The target is a protein from Sporolactobacillaceae annotated as a branched-chain amino acid aminotransferase, and the sequence used may be a single domain of it. The site considered is a mostly helical surface, bordered by loops and strands, with both charged and nonpolar side chains.

Target sequence: MFDPTVFDNLKVVLEGAIYDLDLNENEHIEIIDRSDTVDLAKMSRSYSISLSRGKVESVIELSTDALNWSGEILAPDQDNYPCQLYVEFLLKITDVNHDCSAIRFRLNQIWKTFKPKIEQNISFLYGDASEIYDNQIILSFKEEIDESFIIDIPFIIECALNTLEALEMFAHQ

The binder is a 115-residue nanobody, numbered sequentially rather than by an antibody scheme.

Starting sequence: EVQLVESGGGLVQTGDSLRLSCAASGSLFDLLYMAWFRQAPGKQRELVARVTEEDSTTYADFAKVRFTISRDTAKQTVYLQMSSLRPEDTAVYYCAVLTVVGLYWGQGTQVTVSS

Structure prediction before any mutation:
């Protein structure tokens, strides 16, 4: 049996940290999904775990591409097979201009230690007169992460929980 | 640091009105929202209404007709006027303030609507 990949080590730490959450302090948080997939066409692997707080969902995704995943399996003595981390938030909003600007300010503060790229993708169903918009918020961290990032994973999760709480202020019911 | 004090809750009859108040202490120069949330027993906390620093308001669907949010900027106070109260409005109502640097909650005030 070969040594675990960087992906496998990061996955175990991420999963363990989520399932170790103190439910008394996080009573409003639910784990709603978990996914571990291989895309055979792209030769890529991803792991995601989904949380919810009220009407707001978060997806924390760890992935690796074919070059890094295959390189680590084929040449395990090489020490640079990094992964990619994304943190997403999903909510419905109604005041796009104000909400998206306010969200950006608040998230820049919550995530100031990591300074991720923050993208907000706004969408709606054509023909829906409700004027309710889906906001998919994507936080992208440095291009590639490795095992040195393990110590940061608990703080990433704390920031995600704080973001879920803050986003309740914006979420349409 | 912002501290919030709610008042105005209580026991009322179906069809009654109540006005909730929430006074904020501390600086609100970086205010994003003032809002009211509610939580019924065994349910998730839900938005009732919010008002932005520019006095734009947003309401949950159940509140659009019967509730009005407003604020007094000089007193740093947000209000929720509730009318035509129903038993399903029974909940703890929480004041919330979101600024650029923090999210602050009140201790909550109980509203109970009897049939």
């Amino acid at each position: 049996m070969f040594d675990p990949t960087v992906f496998d080590n990061l996955k175990v730490v991420l999963e363990g940290a989520i399932y170790d959450l103190d439910l008394n302090e996080n009573e409003h948080i639910e784990i709603i999904d978990r996914s571990d997939t291989v895309d055979l066409a792209k030769m890529s692997r991803s792991y995601s775990i989904s949380l919810s707080r009220g009407k707001v969902e978060s997806v924390i995704e760890l992935s690796t591409d074919a070059l890094n995943w295959s390189g680590e399996i084929l040449a395990p003595d090489q020490d640079n097979y990094p992964c990619q981390l994304y943190v997403e938030f999903l909510l419905k909003i109604t005041d796009v201009n104000h909400d998206c600007s306010a969200i950006r300010f608040r998230l820049n503060q919550i995530w100031k230690t990591f300074k991720p790229k923050i993208e907000q993708n706004i969408s709606f169903l054509y023909g829906d007169a409700s004027e309710i918009y889906d906001n998919q918020i994507i936080l992208s961290f440095k291009e590639e992460i490795d095992e040195s990032f393990i110590i940061d994973i608990p703080f990433i999760i704390e920031c995600a929980l704080n973001t879920l709480e803050a986003l309740e202020m914006f979420a349409h019911q | 640091e912002v501290q919030l004090v709610e008042s105005g809750g209580g026991l009322v009859q179906t069809g009654d009105s109540l006005r909730l108040s929430c006074a904020a202490s501390g600086s609100l120069f970086d205010l994003l929202y003032m809002a009211w949330f509610r939580q019924a027993p065994g349910k998730q906390r839900e938005l009732v209404a919010r008002v932005t620093e520019e006095d734009s308001t947003t309401y949950a669907d159940f509140a659009k007709v019967r509730f009005t949010i407003s604020r007094d900027t000089a007193k740093q106070t947000v209000y929720l006027q509730m009318s035509s109260l129903r038993p399903e409005d029974t909940a703890v109502y929480y004041c919330a303030v979101l600024t650029v640097v923090g999210l602050y909650w009140g201790q909550g005030t109980q509203v109970t609507v009897s049939s």

All structures are computed, and whether a swap strengthens, weakens or maintains binding is likewise calculated rather than measured. Each trial alters the incumbent, the best design so far. At first this is the starting nanobody, which the model cannot place reliably on the target.

## Trial 1: L103W

Binder Leu103, in CDR3, has no assignable contacts and is replaced by the much larger tryptophan. The swap is predicted to be deleterious. The placement stays uncertain, so no contact accounts for the loss.

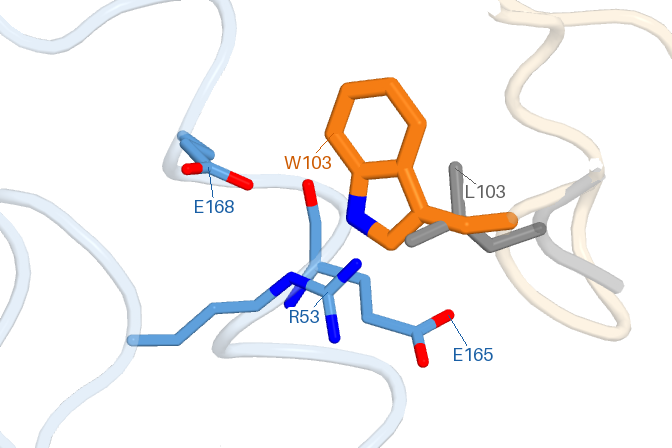
L103W near target Arg53, Glu165 and Glu168, with the old binder laid onto the new pose, the old side chain gray, the new one orange and target residues blue. Dashes in these pictures mark polar contacts in a single prediction; a bond that most other predictions lack is treated as absent in the text.

## Trial 2: L98S

This swap trades CDR3 Leu98, whose partners are unknown, for a small polar serine. Computed binding goes down, and no dependable pose emerges. The loss of nonpolar surface is a possible cause.

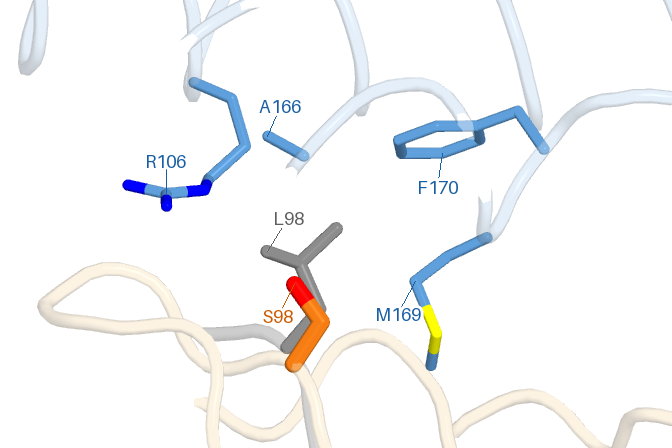
L98S with target Arg106, Ala166, Met169 and Phe170.

## Trial 3: L32T

In CDR1, Leu32, also without defined contacts, becomes the shorter, more polar threonine. By the model, the variant is less likely to bind. Its position is unresolved, leaving the reason open.

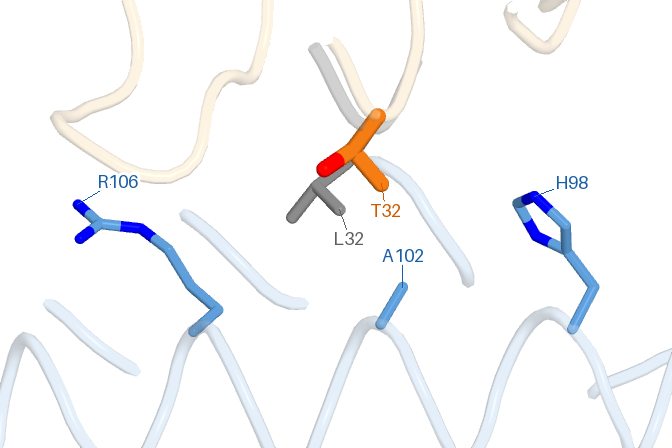
L32T with target His98, Ala102 and Arg106.

## Trial 4: R50K

Arg50 of CDR2 has no established partner, and lysine keeps its charge while removing its guanidinium group. Predicted binding falls. With neither complex well defined, the result suggests only that positive charge alone does not replace this arginine.

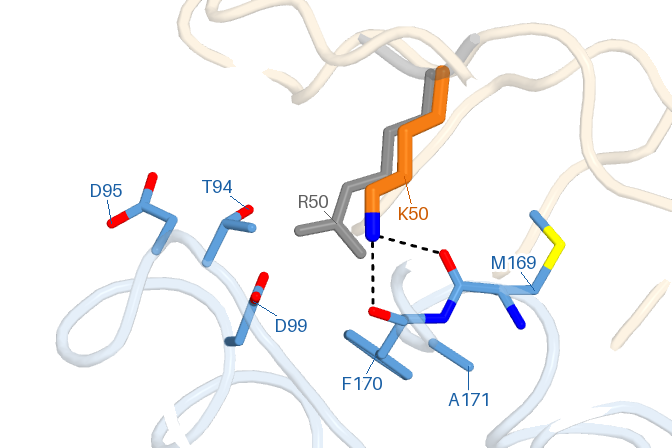
R50K with target Asp95, Asp99, Met169, Phe170 and Ala171.

## Trial 5: R50I

The same arginine now becomes isoleucine, which is uncharged and nonpolar. This is predicted to be deleterious, again without a trustworthy pose. Both replacements reduce hydrogen-bonding capacity, which may be what they cost.

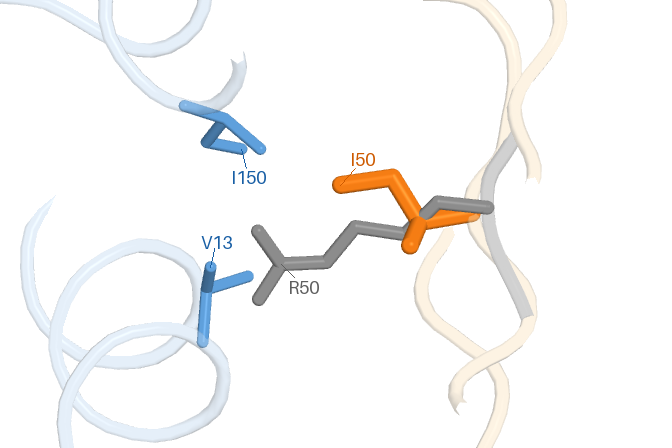
R50I near target Val13 and Ile150, with the old binder laid onto the new pose.

## Trial 6: V100Y

Tyrosine puts a large aromatic ring in place of CDR3 Val100, whose contacts are undetermined. The model rates the variant less likely to bind. The geometry is too uncertain to say why.

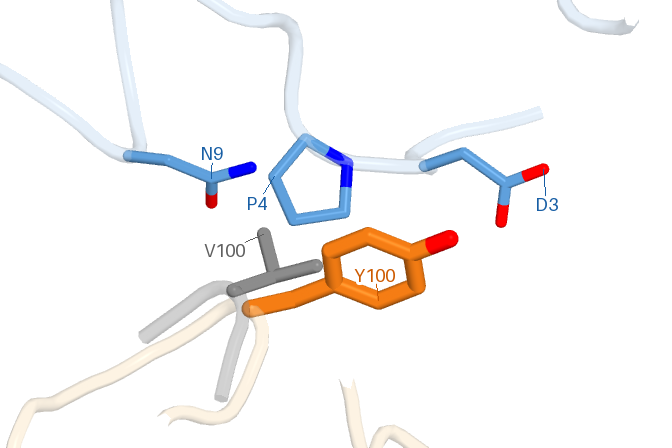
V100Y near target Asp3, Pro4 and Asn9, with the old binder laid onto the new pose.

## Trial 7: A35V

Ala35, at the end of CDR1 and with no known partner, gains two methyl groups as valine. Computed binding declines. Crowding is conceivable, but there is no reliable complex in which to check it.

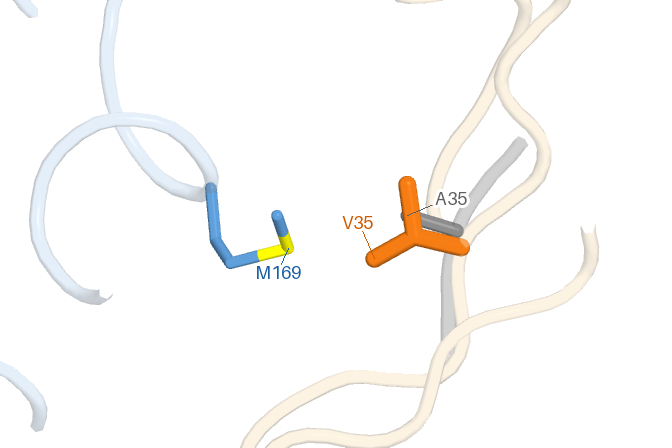
A35V with target Met169.

## Trial 8: L32I

Leu32 of CDR1, still without assigned contacts, is exchanged for its isomer isoleucine. The nanobody becomes far more likely to bind, by the model, and this variant is the new incumbent. A well-defined pose appears, with Ile32 resting against target Ala102 and Phe170. Isoleucine branches at the β-carbon, next to the backbone, and this shape may fit the nonpolar patch better. Threonine branches there too but did not help, so hydrophobic bulk probably matters as well.

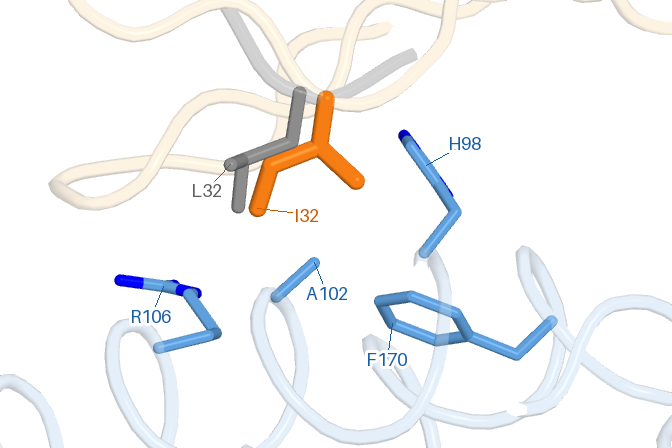
L32I with target His98, Ala102, Arg106 and Phe170.

## Trial 9: T52H

Thr52 in CDR2 lies against target His98 and is itself changed to histidine. Computed binding drops sharply. The pose is no longer reliable, perhaps because a second imidazole ring is too bulky for this spot.

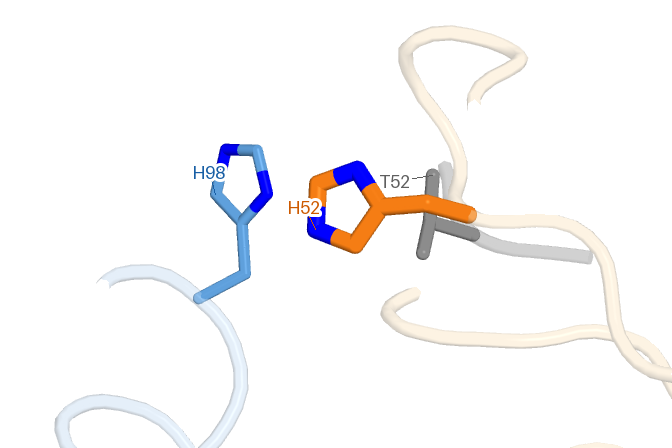
T52H with target His98.

## Trial 10: L103N

CDR3 Leu103, which in the incumbent touches target Glu165 and Met169, becomes asparagine. The predicted effect is deleterious.

Asn103 hydrogen-bonds to target Arg106 and meets Ala166 instead. Elsewhere, binder Arg50 gains a salt bridge to target Asp99, while binder Gln44 and Trp105 reach target Gly54 and Glu168, respectively. However, binder Tyr33 loses target Met169, and the backbone of binder Val101 loses its hydrogen bond to target Arg106. The rearrangement seems to cost more than the new polar contacts return.

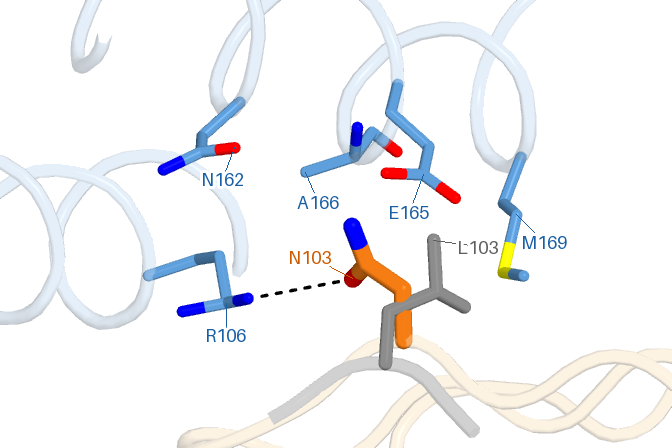
L103N with target Arg106, Glu165, Ala166 and Met169.

## Trial 11: T99S

Thr99 in CDR3 only grazes target Arg106, and serine removes one methyl group from it. The variant is much less likely to bind, by the model, and cannot be placed with confidence. So faint a contact does not explain the loss. The branched threonine may instead help hold the loop in shape.

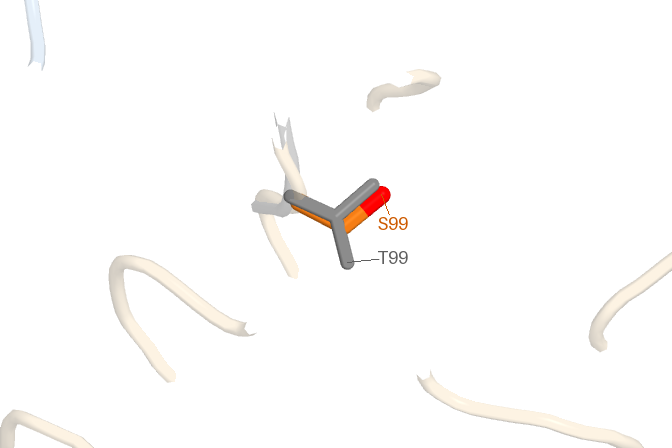
T99S, with no target residue close enough to be drawn.

## Trial 12: V101A

CDR3 Val101 contacts target Gln109 and hydrogen-bonds through its backbone to target Arg106. Trimming it to alanine is predicted to be neutral, so the incumbent stays. Ala101 keeps the backbone bond but no longer reaches Gln109, which suggests that this side-chain contact adds little.

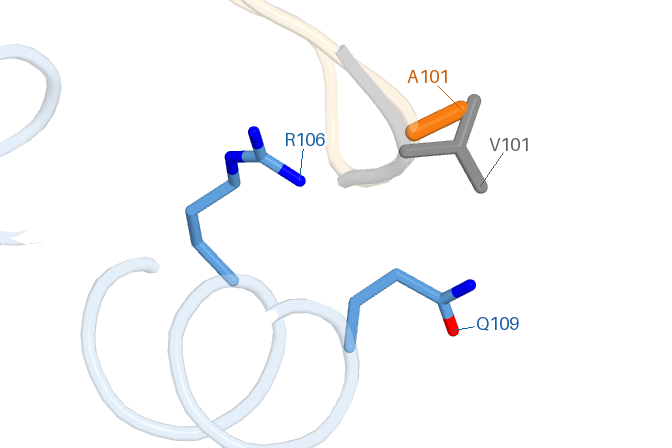
V101A with target Arg106 and Gln109.

## Trial 13: L103F

Phenylalanine replaces binder Leu103, the neighbor of target Glu165 and Met169. Computed binding goes down steeply, and the defined pose disappears. Together with the tryptophan result in the starting design, this suggests that the position accommodates aromatic rings poorly.

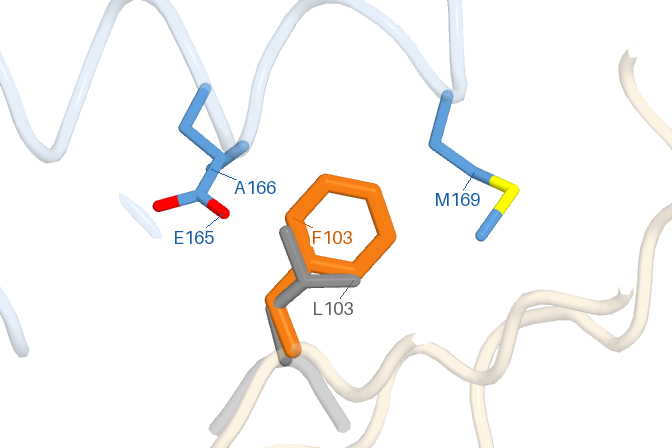
L103F with target Glu165, Ala166 and Met169.

## Trial 14: V101T

Binder Val101, with its contact to target Gln109 and backbone bond to target Arg106, becomes the similarly shaped but polar threonine. The model finds this variant less likely to bind. Thr101 retains the contact and loses the bond, the reverse of alanine. The hydroxyl may disturb the local backbone arrangement, which appears to matter more than reaching Gln109.

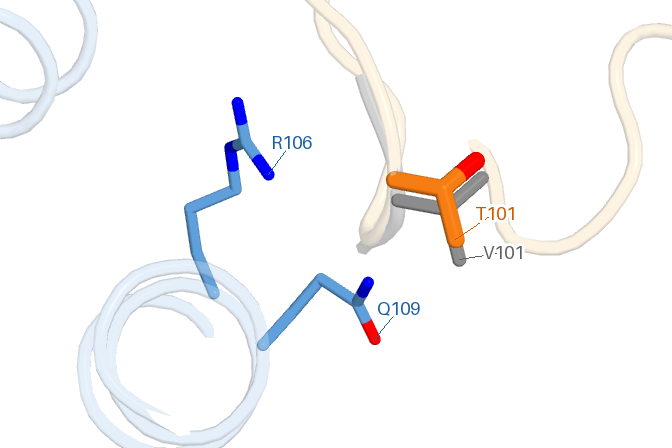
V101T with target Arg106 and Gln109.

## Trial 15: L103T

Here binder Leu103, against target Glu165 and Met169, is shortened to threonine. The swap is predicted to be beneficial and joins L32I in the incumbent.

Thr103 touches only target Glu165, and binder Leu98 gains a contact with target Ala166. The backbone bond from binder Val101 to target Arg106 is lost, so it is not indispensable. A compact, β-branched residue may let CDR3 settle against the helix in a way that leucine, asparagine and the aromatics do not.

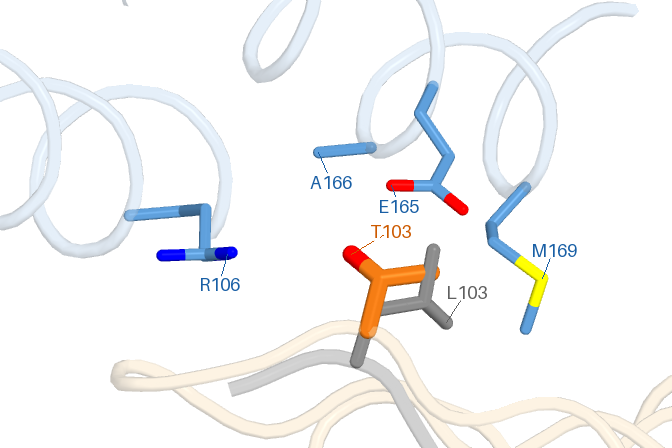
L103T with target Arg106, Glu165, Ala166 and Met169.

## Trial 16: T52N

Asparagine takes the place of CDR2 Thr52, beside target His98. Computed binding goes up, and the swap is carried forward. Asn52 keeps the contact, while the adjacent binder Glu53 gains a hydrogen bond to the same histidine. The benefit may therefore be indirect: a modest polar side chain could position the loop for this bond without the bulk of a ring.

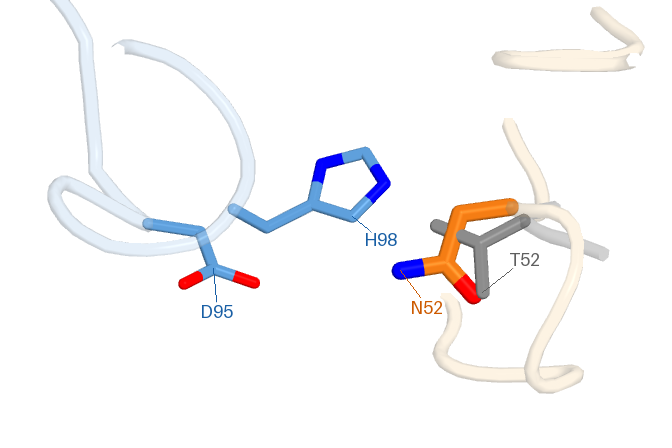
T52N with target Asp95 and His98.

## Trial 17: I32F

Ile32 of CDR1, nestled against target Ala102 and Phe170, is enlarged to phenylalanine. The change is deleterious in the prediction and is not kept. Phe32 still touches Ala102 but loses Phe170, and binder Val101 parts from target Gln109. With leucine and threonine also inferior, the patch seems to require a particular nonpolar shape.

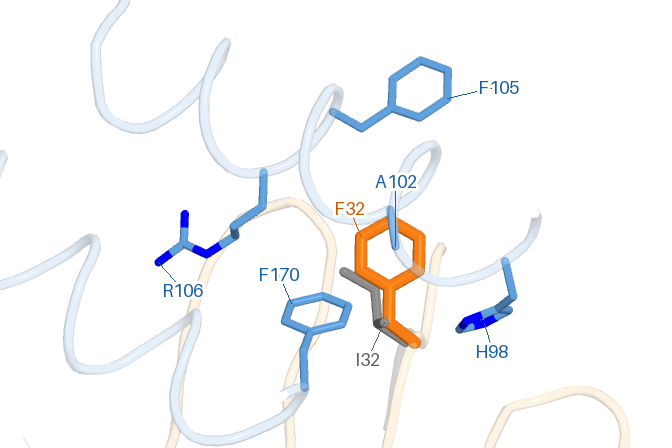
I32F with target His98, Ala102, Phe105, Arg106 and Phe170.

## Trial 18: T99V

CDR3 Thr99, in marginal contact with target Arg106, becomes valine, which has a methyl in place of the hydroxyl. Computed binding is essentially unchanged, and the incumbent stands. Val99 brushes Arg106 just as lightly. Since serine is far worse, β-branching, rather than the hydroxyl, is probably what this position supplies.

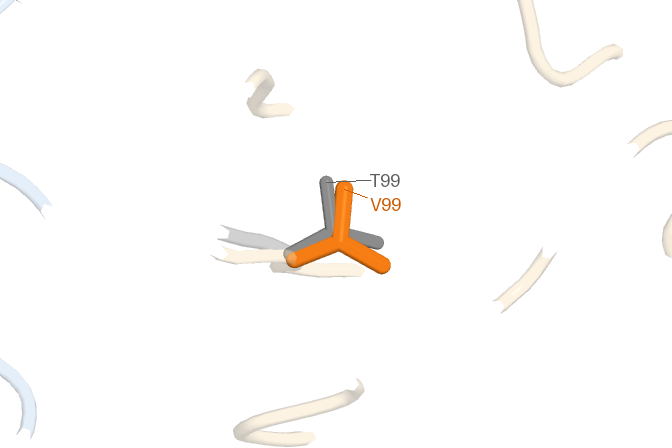
T99V, with no target residue close enough to be drawn.

## The resulting design

The best design carries L32I, L103T and T52N. By the model it is far more likely to bind than the starting nanobody, and its interface is confidently predicted.

Final sequence: EVQLVESGGGLVQTGDSLRLSCAASGSLFDLIYMAWFRQAPGKQRELVARVNEEDSTTYADFAKVRFTISRDTAKQTVYLQMSSLRPEDTAVYYCAVLTVVGTYWGQGTQVTVSS

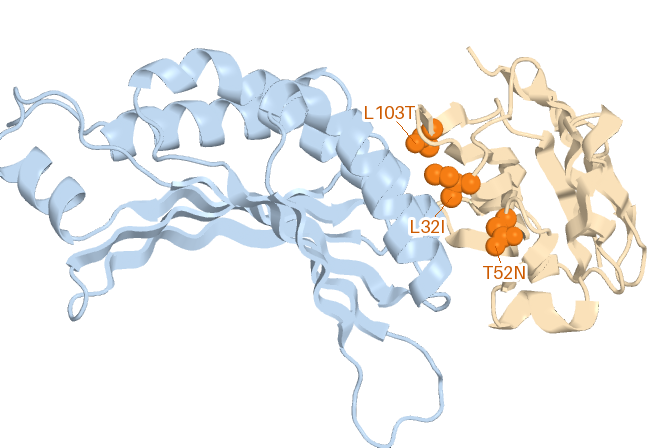
The whole final complex, with the target pale blue, the binder pale orange and side chains that differ from the start as orange spheres.

## What the target wants from a binder

The predictions favor nonpolar coverage of target Met169 and Phe170. Binder Tyr33 and Leu98 touch both, Ile32 meets Phe170, and Ala35, Phe37 and Ala96 gather around Met169. Isoleucine is the best residue tried at binder position 32. Leu98, Ala35 and Val100, the last against target Phe105, are worth keeping, although each was tested only once, before a reliable pose existed.

Polar contacts surround this core. Binder Arg50 hydrogen-bonds to the backbone of target Met169, Phe170 and Ala171, which may explain its advantage over lysine and isoleucine. Binder Asn52 and Glu53 engage target His98, Tyr33 bonds to target Asp99, and the Val100 backbone bonds to target Arg106. The binder's framework adds hydrogen bonds from Gln44 to target Glu30 and from Trp105 to target Glu165. Its Arg45 forms a salt bridge with target Glu168 but also lies near the like-charged target Arg53. These framework positions are untested.

In CDR3, the predictions favor threonine at 103, threonine or valine at 99, and valine or alanine at 101. They disfavor aromatic rings at binder positions 32, 52, 100 and 103, serine at 98 or 99, threonine at 32 or 101, and asparagine at 103. Overall, they favor compact, closely fitting side chains over added bulk.